The antibody Fv in this run covered a largely acidic surface of a bacterial WYL domain-containing protein, running from a helix through a loop and onto neighbouring strands. The structures and binding effects described here were all computed, and only experiments could confirm them.

Target sequence: MYDGTKEKVTLLCKNELMNYIVDKFGDEVETSPTDDSHFKAVVEVSVSQTFFAWVFQFNGEVKVTNPSAVVSRYREMLENALK

Starting Fv: VH: DVQLQESGPSLVKPSQTLSLTCSVTGDSITRRSWSWIRKFPGNRLEYMGYVFRDGDIYYNPSLKSRISITRDTSKNQYYLDLNSVTTEDTATYYCANTLRGYWGQGTLVTVSA VL: DIVLTQSPATLSVTPGNSVSLSCRASQSVIYFLHWYQQKSHESPRLLIKYASRRHSGIPSRFRGRGRGTRFRLSINSVETEDFGMYFCQQSKSRPITFGGGTKLEIK

Predicted structure:
Amino acid sequence: MYDGTKEKVTLLCKNELMNYIVDKFGDEVETSPTDDSHFKAVVEVSVSQTFFAWVFQFNGEVKVTNPSAVVSRYREMLENALK
Amino acid sequence: DVQLQESGPSLVKPSQTLSLTCSVTGDSITRRSWSWIRKFPGNRLEYMGYVFRDGDIYYNPSLKSRISITRDTSKNQYYLDLNSVTTEDTATYYCANTLRGYWGQGTLVTVSA
Amino acid sequence: DIVLTQSPATLSVTPGNSVSLSCRASQSVIYFLHWYQQKSHESPRLLIKYASRRHSGIPSRFRGRGRGTRFRLSINSVETEDFGMYFCQQSKSRPITFGGGTKLEIK
């Protein structure tokens, strides 16, 4: 969905989830291996509760790692949900 | 259309630094990952390293003490420096974004006294 | 390091026949395996990414299969422009590595 301003967000993903990342963002998404179990992906998204809900569905196997402002917003949403 | 073009010397003496430039047109170098690949005589390919889209850099460990990859966003160029070359560094050098299918035409660099 | 072993080293084929090229990884690369073609005096050309996803503009006679440690590139009804070198490459683990290649030549 187009939403005006998009931000460049880094995701740390379990290797087994590559097809989900490619299906969501296309097979031209830039990725790099990080360790034997993970890759990172840089995606351009409108950062929203819908985006965070998409991240949340992976039960921690997809993590937002940059930028720090987006990481903080995700943490805050999770903290609010636990209250 | 994205185009990549290697430039630099075709002949380098042993112990010198091999320096190559990749000029990129049709895309900003900060939007993509950019690689250096070389092909030795005998058709062996080596993935030398890349600068990832987020600025992180990967070097092949076999080259780690000798290789440097840098970029200049104002010129839309990225660079390879390979220190202390020997005749075994003779190869065709390519700049690339391999998984988008972008390749320069390649430049043969010969290391010879 | 993950070693990619391609076989056969050379494959001779009459145009119109079909072939299959093998790439075996020393450890699982899941599906992080890619195929390239390189003709004489040309740059490599991306054919297949992530084991089976054909790159844009690549003819449907090229098909990739595999997962884990065993991968194949099939070329149905080989055409004269298909002769050249074929390389596999893994991107699952650093260091990123290529196979030694298979030369496809006219029989």

Numbering is sequential along each chain; binder residues carry VH or VL, and unprefixed residues belong to the target. VL lay over the helix around Met18 and the adjoining loops, while VH surrounded Glu30 and reached across the strands to Lys40 and Val42.

The first round put isoleucine in place of VL Tyr31, a CDR-L1 residue that lay against Met18 and Asn19 and hydrogen-bonded to their backbone. The predicted effect was stronger binding, and this design became the current lead. Isoleucine still touched both residues but made neither hydrogen bond. The contacts alone did not explain the gain, though the bulky ring may have fitted awkwardly against the helix.

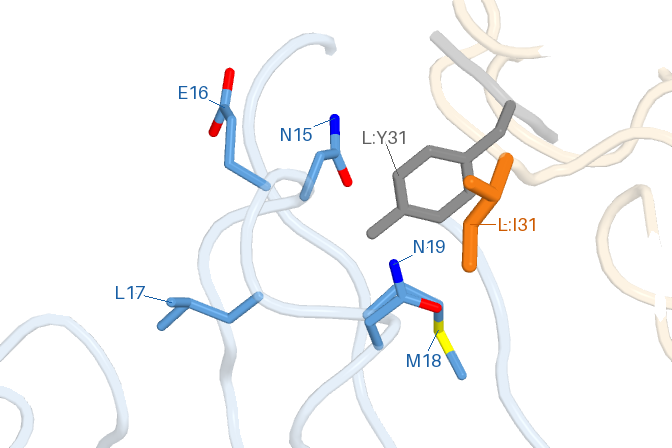
Isoleucine (orange) in place of VL Tyr31 (gray), with target residues Asn15 to Asn19 in blue. Dashes in these pictures mark polar contacts in a single prediction; some don't hold up in repeat predictions, and the text doesn't count them.

Next came asparagine in place of VL Phe32, whose ring rested on Asn15, Met18 and Phe39. The change appeared inconsequential for predicted binding and was not kept. Asparagine reached only Met18, while VL Arg53 gained contact with Asp27. The ring's wider coverage seemed dispensable.

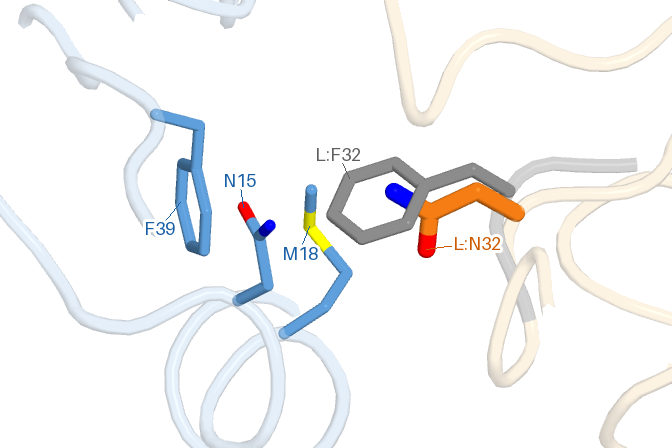
Asparagine in place of VL Phe32, beside Asn15, Met18 and Phe39.

Round three tried isoleucine in place of VH Arg32, in CDR-H1, which only grazed Glu30. Swapped into the current lead, it left modelled binding about the same and was set aside. Isoleucine settled against Glu30, but VH Arg100 stopped packing against Glu28, so the two may have cancelled.

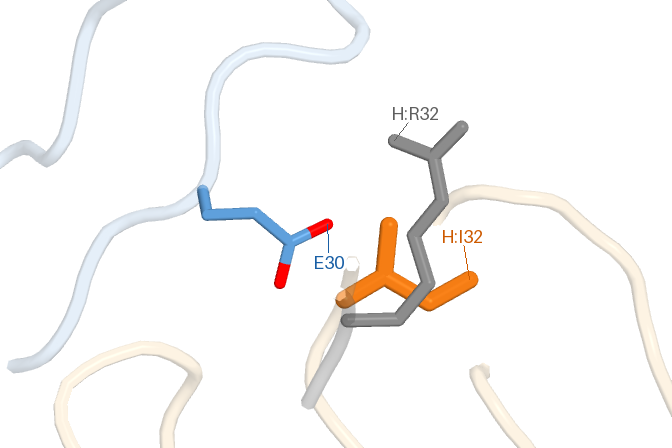
Isoleucine in place of VH Arg32, beside Glu30.

In CDR-H3, methionine went in place of VH Asn97, a hydrogen-bond partner of Glu30. Predicted binding came out neither stronger nor weaker, and asparagine stayed. Methionine found no lasting contact, VH Arg100 lost its packing on Glu28, and VL Tyr50 gained a hydrogen bond to Thr31. Glu30 had other polar partners, which probably cushioned the loss.

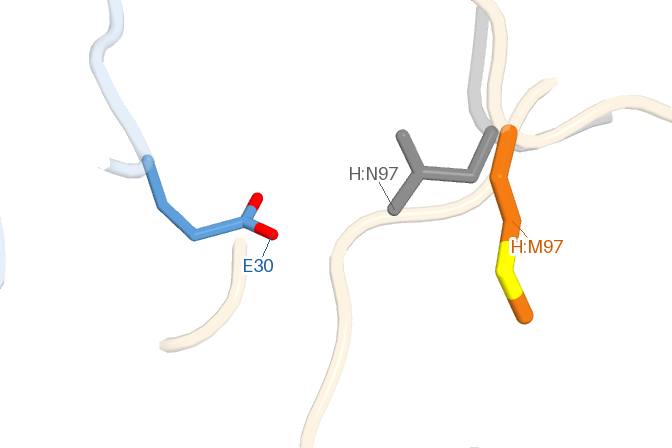
Methionine in place of VH Asn97, beside Glu30.

Round five put leucine in place of VL Ile30, which leaned on Asn15 and Glu16. This appeared immaterial to computed binding, and the current lead stood. Leucine covered the same residues, suggesting that the side chain's branching mattered little against this loop.

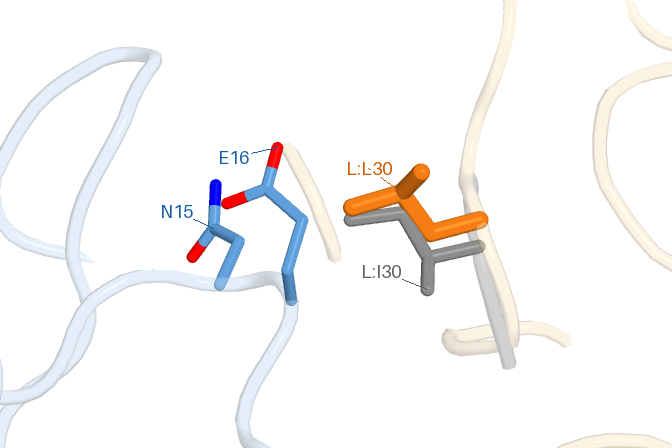
Leucine in place of VL Ile30, beside Asn15 and Glu16.

Then came tyrosine in place of VH Ser33, in CDR-H1, which hydrogen-bonded to Glu30 through both backbone and side chain. In the current lead, this change severely impaired predicted binding and was discarded. Tyrosine kept the backbone bond and pressed against Glu30 and Ser32, but the side-chain bond was gone. VH Phe52 came away from Thr31 and Ser32, and VH Arg53 from Val42. New contacts from VH Thr30 to Lys8, VH Arg32 to Glu30 and VL Tyr50 to Thr31 did not compensate. The ring was probably too large for the space and pushed CDR-H2 out of position.

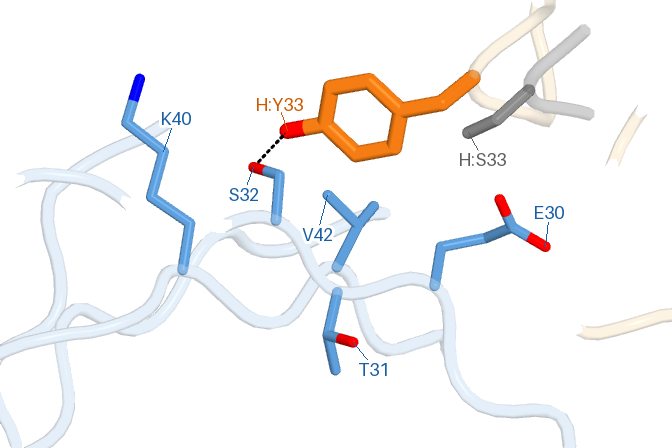
Tyrosine in place of VH Ser33, with Glu30, Thr31, Ser32, Lys40 and Val42.

Round seven placed isoleucine in CDR-H2 in place of VH Arg53, which touched Val42 and formed a salt bridge with Glu44. The computed effect was stronger binding, so the current lead now carried isoleucine at both VL 31 and VH 53. The new side chain gave up the salt bridge and nestled against Glu30 and Val42. A branched hydrocarbon plausibly suited the valine, and exposed salt bridges often contribute little. The change may also have relieved repulsion, since the arginine had sat near Lys8 in the starting complex.

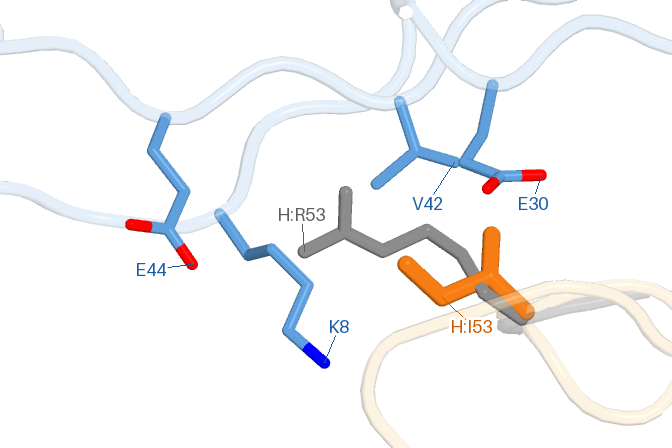
Isoleucine in place of VH Arg53, with Lys8, Glu30, Val42 and Glu44.

Asparagine in place of VL Phe32 was then retried on this background, where the ring still touched Asn15, Met18 and Phe39. It again appeared neutral for predicted binding and was dropped. Only the Met18 contact survived, and VL Lys92 lost its hydrogen bond to the Asp36 backbone. The repeat reinforced the impression that this position did not need an aromatic ring.

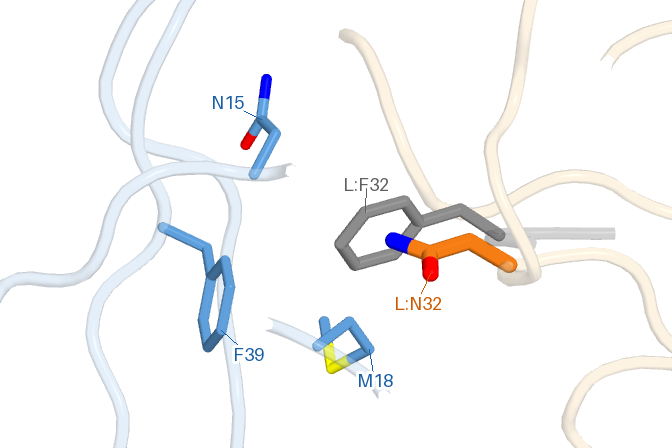
Asparagine in place of VL Phe32, shown with Asn15, Met18 and Phe39.

Round nine tested lysine in place of VH Leu99, a CDR-H3 residue with no persistent hold on the target. Introduced into the current lead, it did not appreciably alter modelled binding, and leucine remained. Lysine stretched along Val29, Glu30 and Thr31 and hydrogen-bonded to the Thr31 backbone. VL Lys49 gained a bond to the Asp27 backbone, while VH Arg100 lost its bond to the Glu28 backbone. The cost of partly burying a charge may have absorbed any benefit.

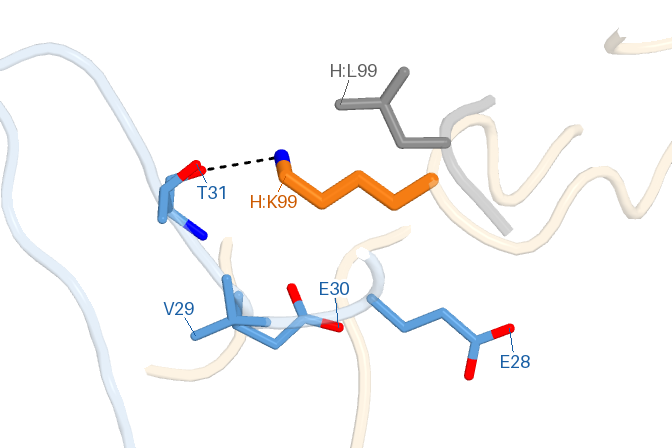
Lysine in place of VH Leu99, beside Glu28, Val29, Glu30 and Thr31.

Histidine in place of VH Tyr58 addressed a CDR-H2 position that also lacked a stable target contact. The expected effect on binding was negligible, and the change was not adopted. Histidine merely brushed Ser32; VL Arg94 lost its hydrogen bond to that serine, and VL Lys49 gained one to the Asp27 backbone. The position seemed too peripheral to matter much.

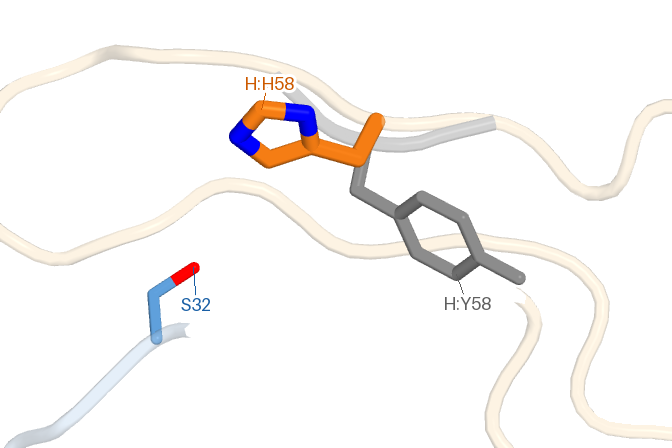
Histidine in place of VH Tyr58, near Ser32.

Round eleven returned to CDR-L1 with phenylalanine in place of VL Ile30, the neighbour of Asn15 and Glu16. It appeared to make no real difference to predicted binding, so isoleucine stayed. The ring kept both contacts, and VL Ser93 gained a hydrogen bond to Asp36, but VL Ile31 lost its packing on Asn19 and VL Arg94 its packing on Pro33. Together with the leucine result, this suggested room for nonpolar side chains of varied shape.

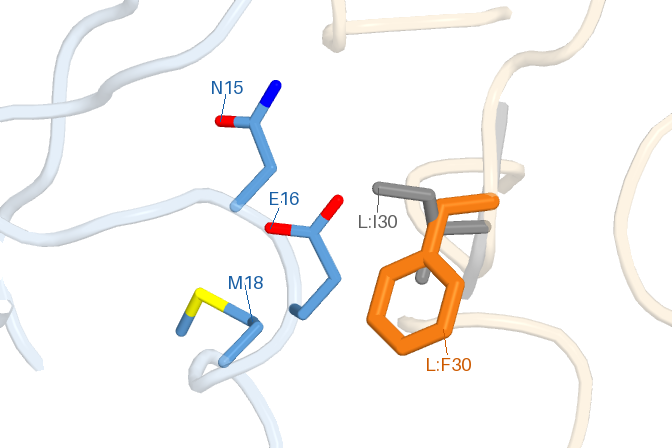
Phenylalanine in place of VL Ile30, with Asn15, Glu16 and Met18.

In CDR-L3, alanine went in place of VL Ser93, which had only a glancing contact with Asp36. Swapping it in left computed binding essentially unchanged, and it was not retained. Alanine made no consistent contact, so the hydroxyl had probably been contributing little.

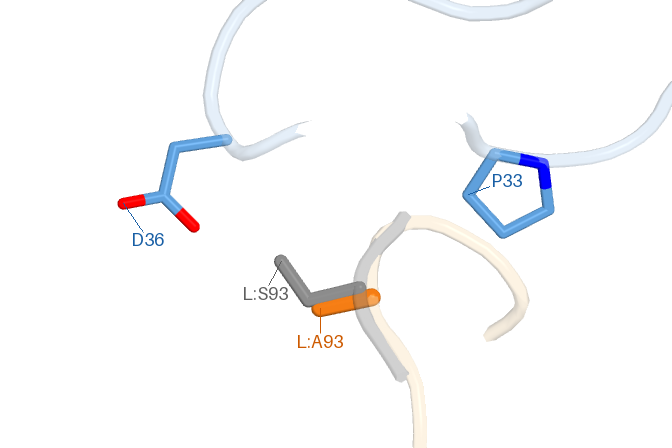
Alanine in place of VL Ser93, near Pro33 and Asp36.

Round thirteen put valine in place of VL Lys92, which hydrogen-bonded to the Asp36 backbone. Binding was predicted to be neither stronger nor weaker, and the current lead was unchanged. Valine lay against Asn15 instead, apparently exchanging one modest contact for another.

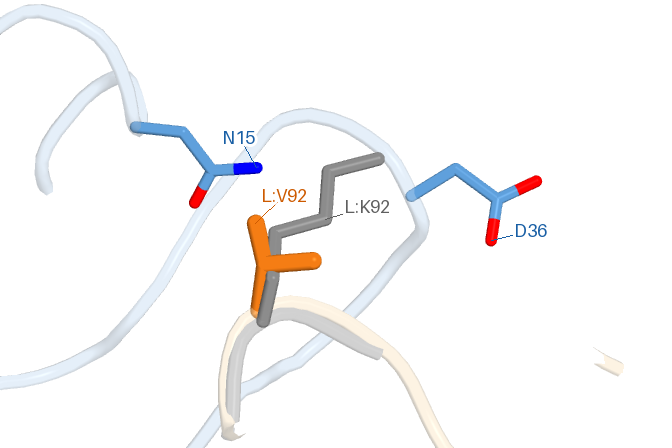
Valine in place of VL Lys92, with Asn15 and Asp36.

Glycine in place of VL Arg94 removed a side chain that hydrogen-bonded to Ser32 and the Pro33 backbone and lay over the proline. The change appeared inconsequential for modelled binding and went no further. Glycine scarcely reached Pro33. The contacts did not explain this tolerance, although a flexible arginine may gain little from bonds that water could also supply.

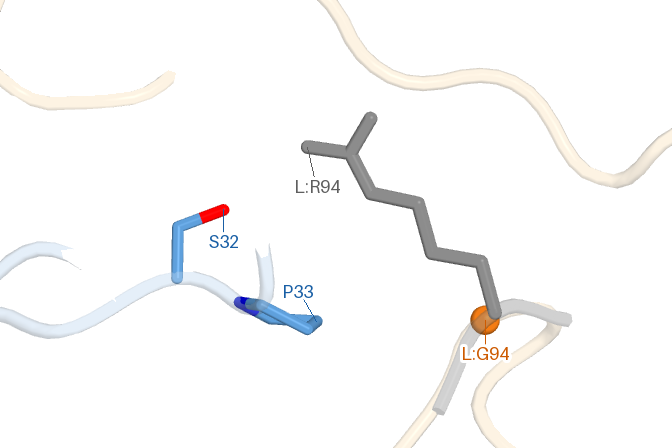
Glycine in place of VL Arg94, beside Ser32 and Pro33.

Round fifteen tried arginine in place of VL Ile31, which sat against Met18 and Asn19. In the current lead, it left predicted binding much as it was, and isoleucine was kept. Arginine only skimmed Asn19, and VL Ile30 lost touch with Glu16. Since such different side chains performed alike, the earlier gain here probably owed more to removing tyrosine than to isoleucine's own packing.

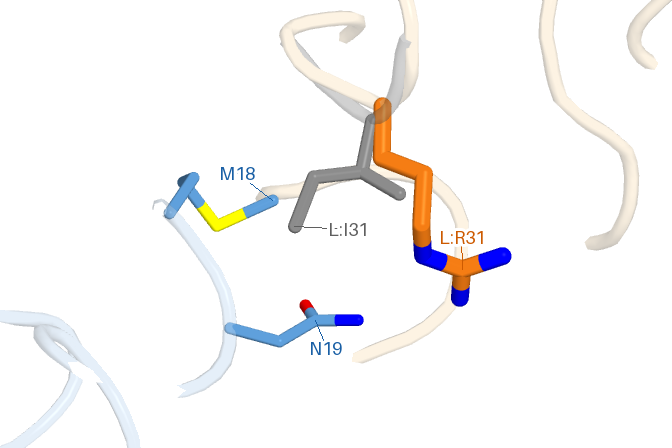
Arginine in place of VL Ile31, beside Met18 and Asn19.

Next was serine in place of VL Tyr50, the CDR-L2 residue spanning Met18, Val22 and Asp27. The predicted effect was weaker binding, so tyrosine stayed. Serine made only faint contact with Met18 and Val22, and VH Ser33 lost its backbone hydrogen bond to Glu30. The ring probably both covered the helix's hydrophobic face and helped seat the whole Fv.

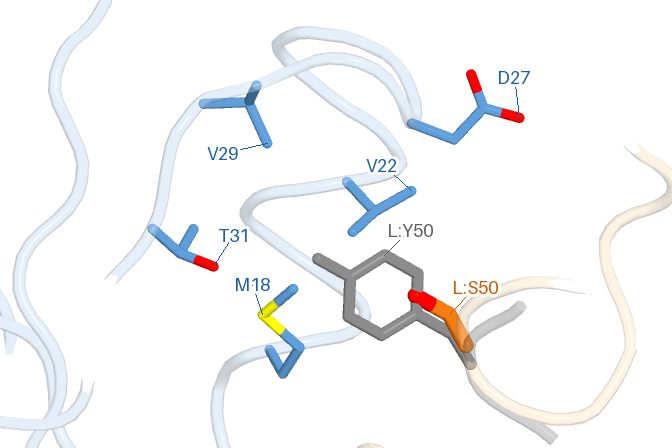
Serine in place of VL Tyr50, with Met18, Val22, Asp27, Val29 and Thr31.

Round seventeen put lysine in place of VL Arg53, which rested on Val22 and formed a salt bridge with Asp23. This appeared to leave computed binding level, and arginine remained. Lysine made only marginal contact with Val22, Asp23 and Asp27. A positive charge near these aspartates may have been enough, though no uncharged residue was tested.

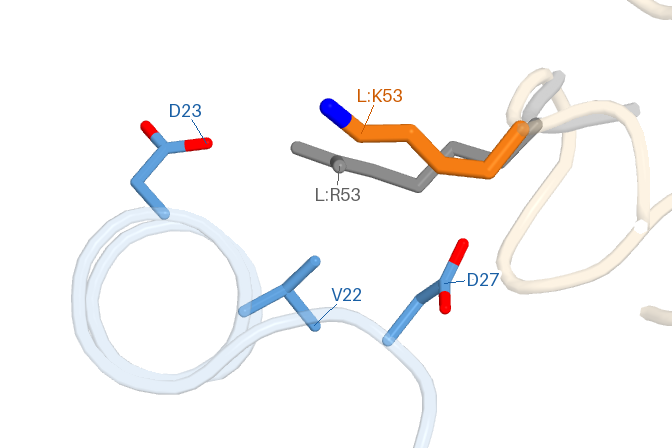
Lysine in place of VL Arg53, beside Val22, Asp23 and Asp27.

Histidine then went in place of VH Arg100, which formed salt bridges with Glu28 and Glu30, lay against Glu28 and hydrogen-bonded to its backbone. Swapped into the current lead, it did not noticeably alter predicted binding and was not carried forward. Histidine kept the packing and backbone bond without the salt bridges, suggesting that the charge was not essential.

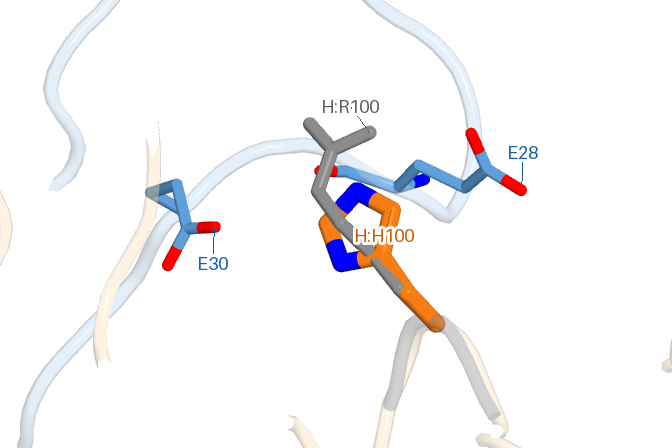
Histidine in place of VH Arg100, beside Glu28 and Glu30.

The best design overall was the one from round seven, with isoleucine in place of both VL Tyr31 and VH Arg53. It was predicted to bind better than the starting Fv, and its interface was modelled with confidence.

Final Fv: VH: DVQLQESGPSLVKPSQTLSLTCSVTGDSITRRSWSWIRKFPGNRLEYMGYVFIDGDIYYNPSLKSRISITRDTSKNQYYLDLNSVTTEDTATYYCANTLRGYWGQGTLVTVSA VL: DIVLTQSPATLSVTPGNSVSLSCRASQSVIIFLHWYQQKSHESPRLLIKYASRRHSGIPSRFRGRGRGTRFRLSINSVETEDFGMYFCQQSKSRPITFGGGTKLEIK

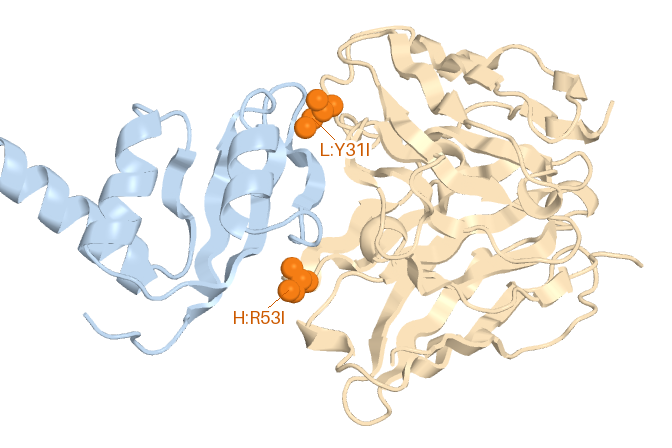
The final complex, with the target pale blue, the binder pale orange and the changed side chains as orange spheres.

For this target, the predictions favored a large side chain such as tyrosine at VL 50, covering Met18 and Val22, and a small hydrogen-bonding one such as serine at VH 33, meeting Glu30. They preferred isoleucine to arginine at VH 53, against Val42, and isoleucine to tyrosine at VL 31, where arginine served about as well. VH Tyr50 on Ser32, VH Phe52 across the strands, and the salt bridges from VH Asp54 and VH Asp56 to Lys40 and from VL Lys49 to Asp27 were present in both the starting and final models, but their importance went untested. Despite the acidic surface, extra positive charge brought no predicted gain, and several polar contacts could be given up individually. The changes the predictions argued against were crowding Glu30 with a bulky residue at VH 33 and uncovering the helix with a small one at VL 50.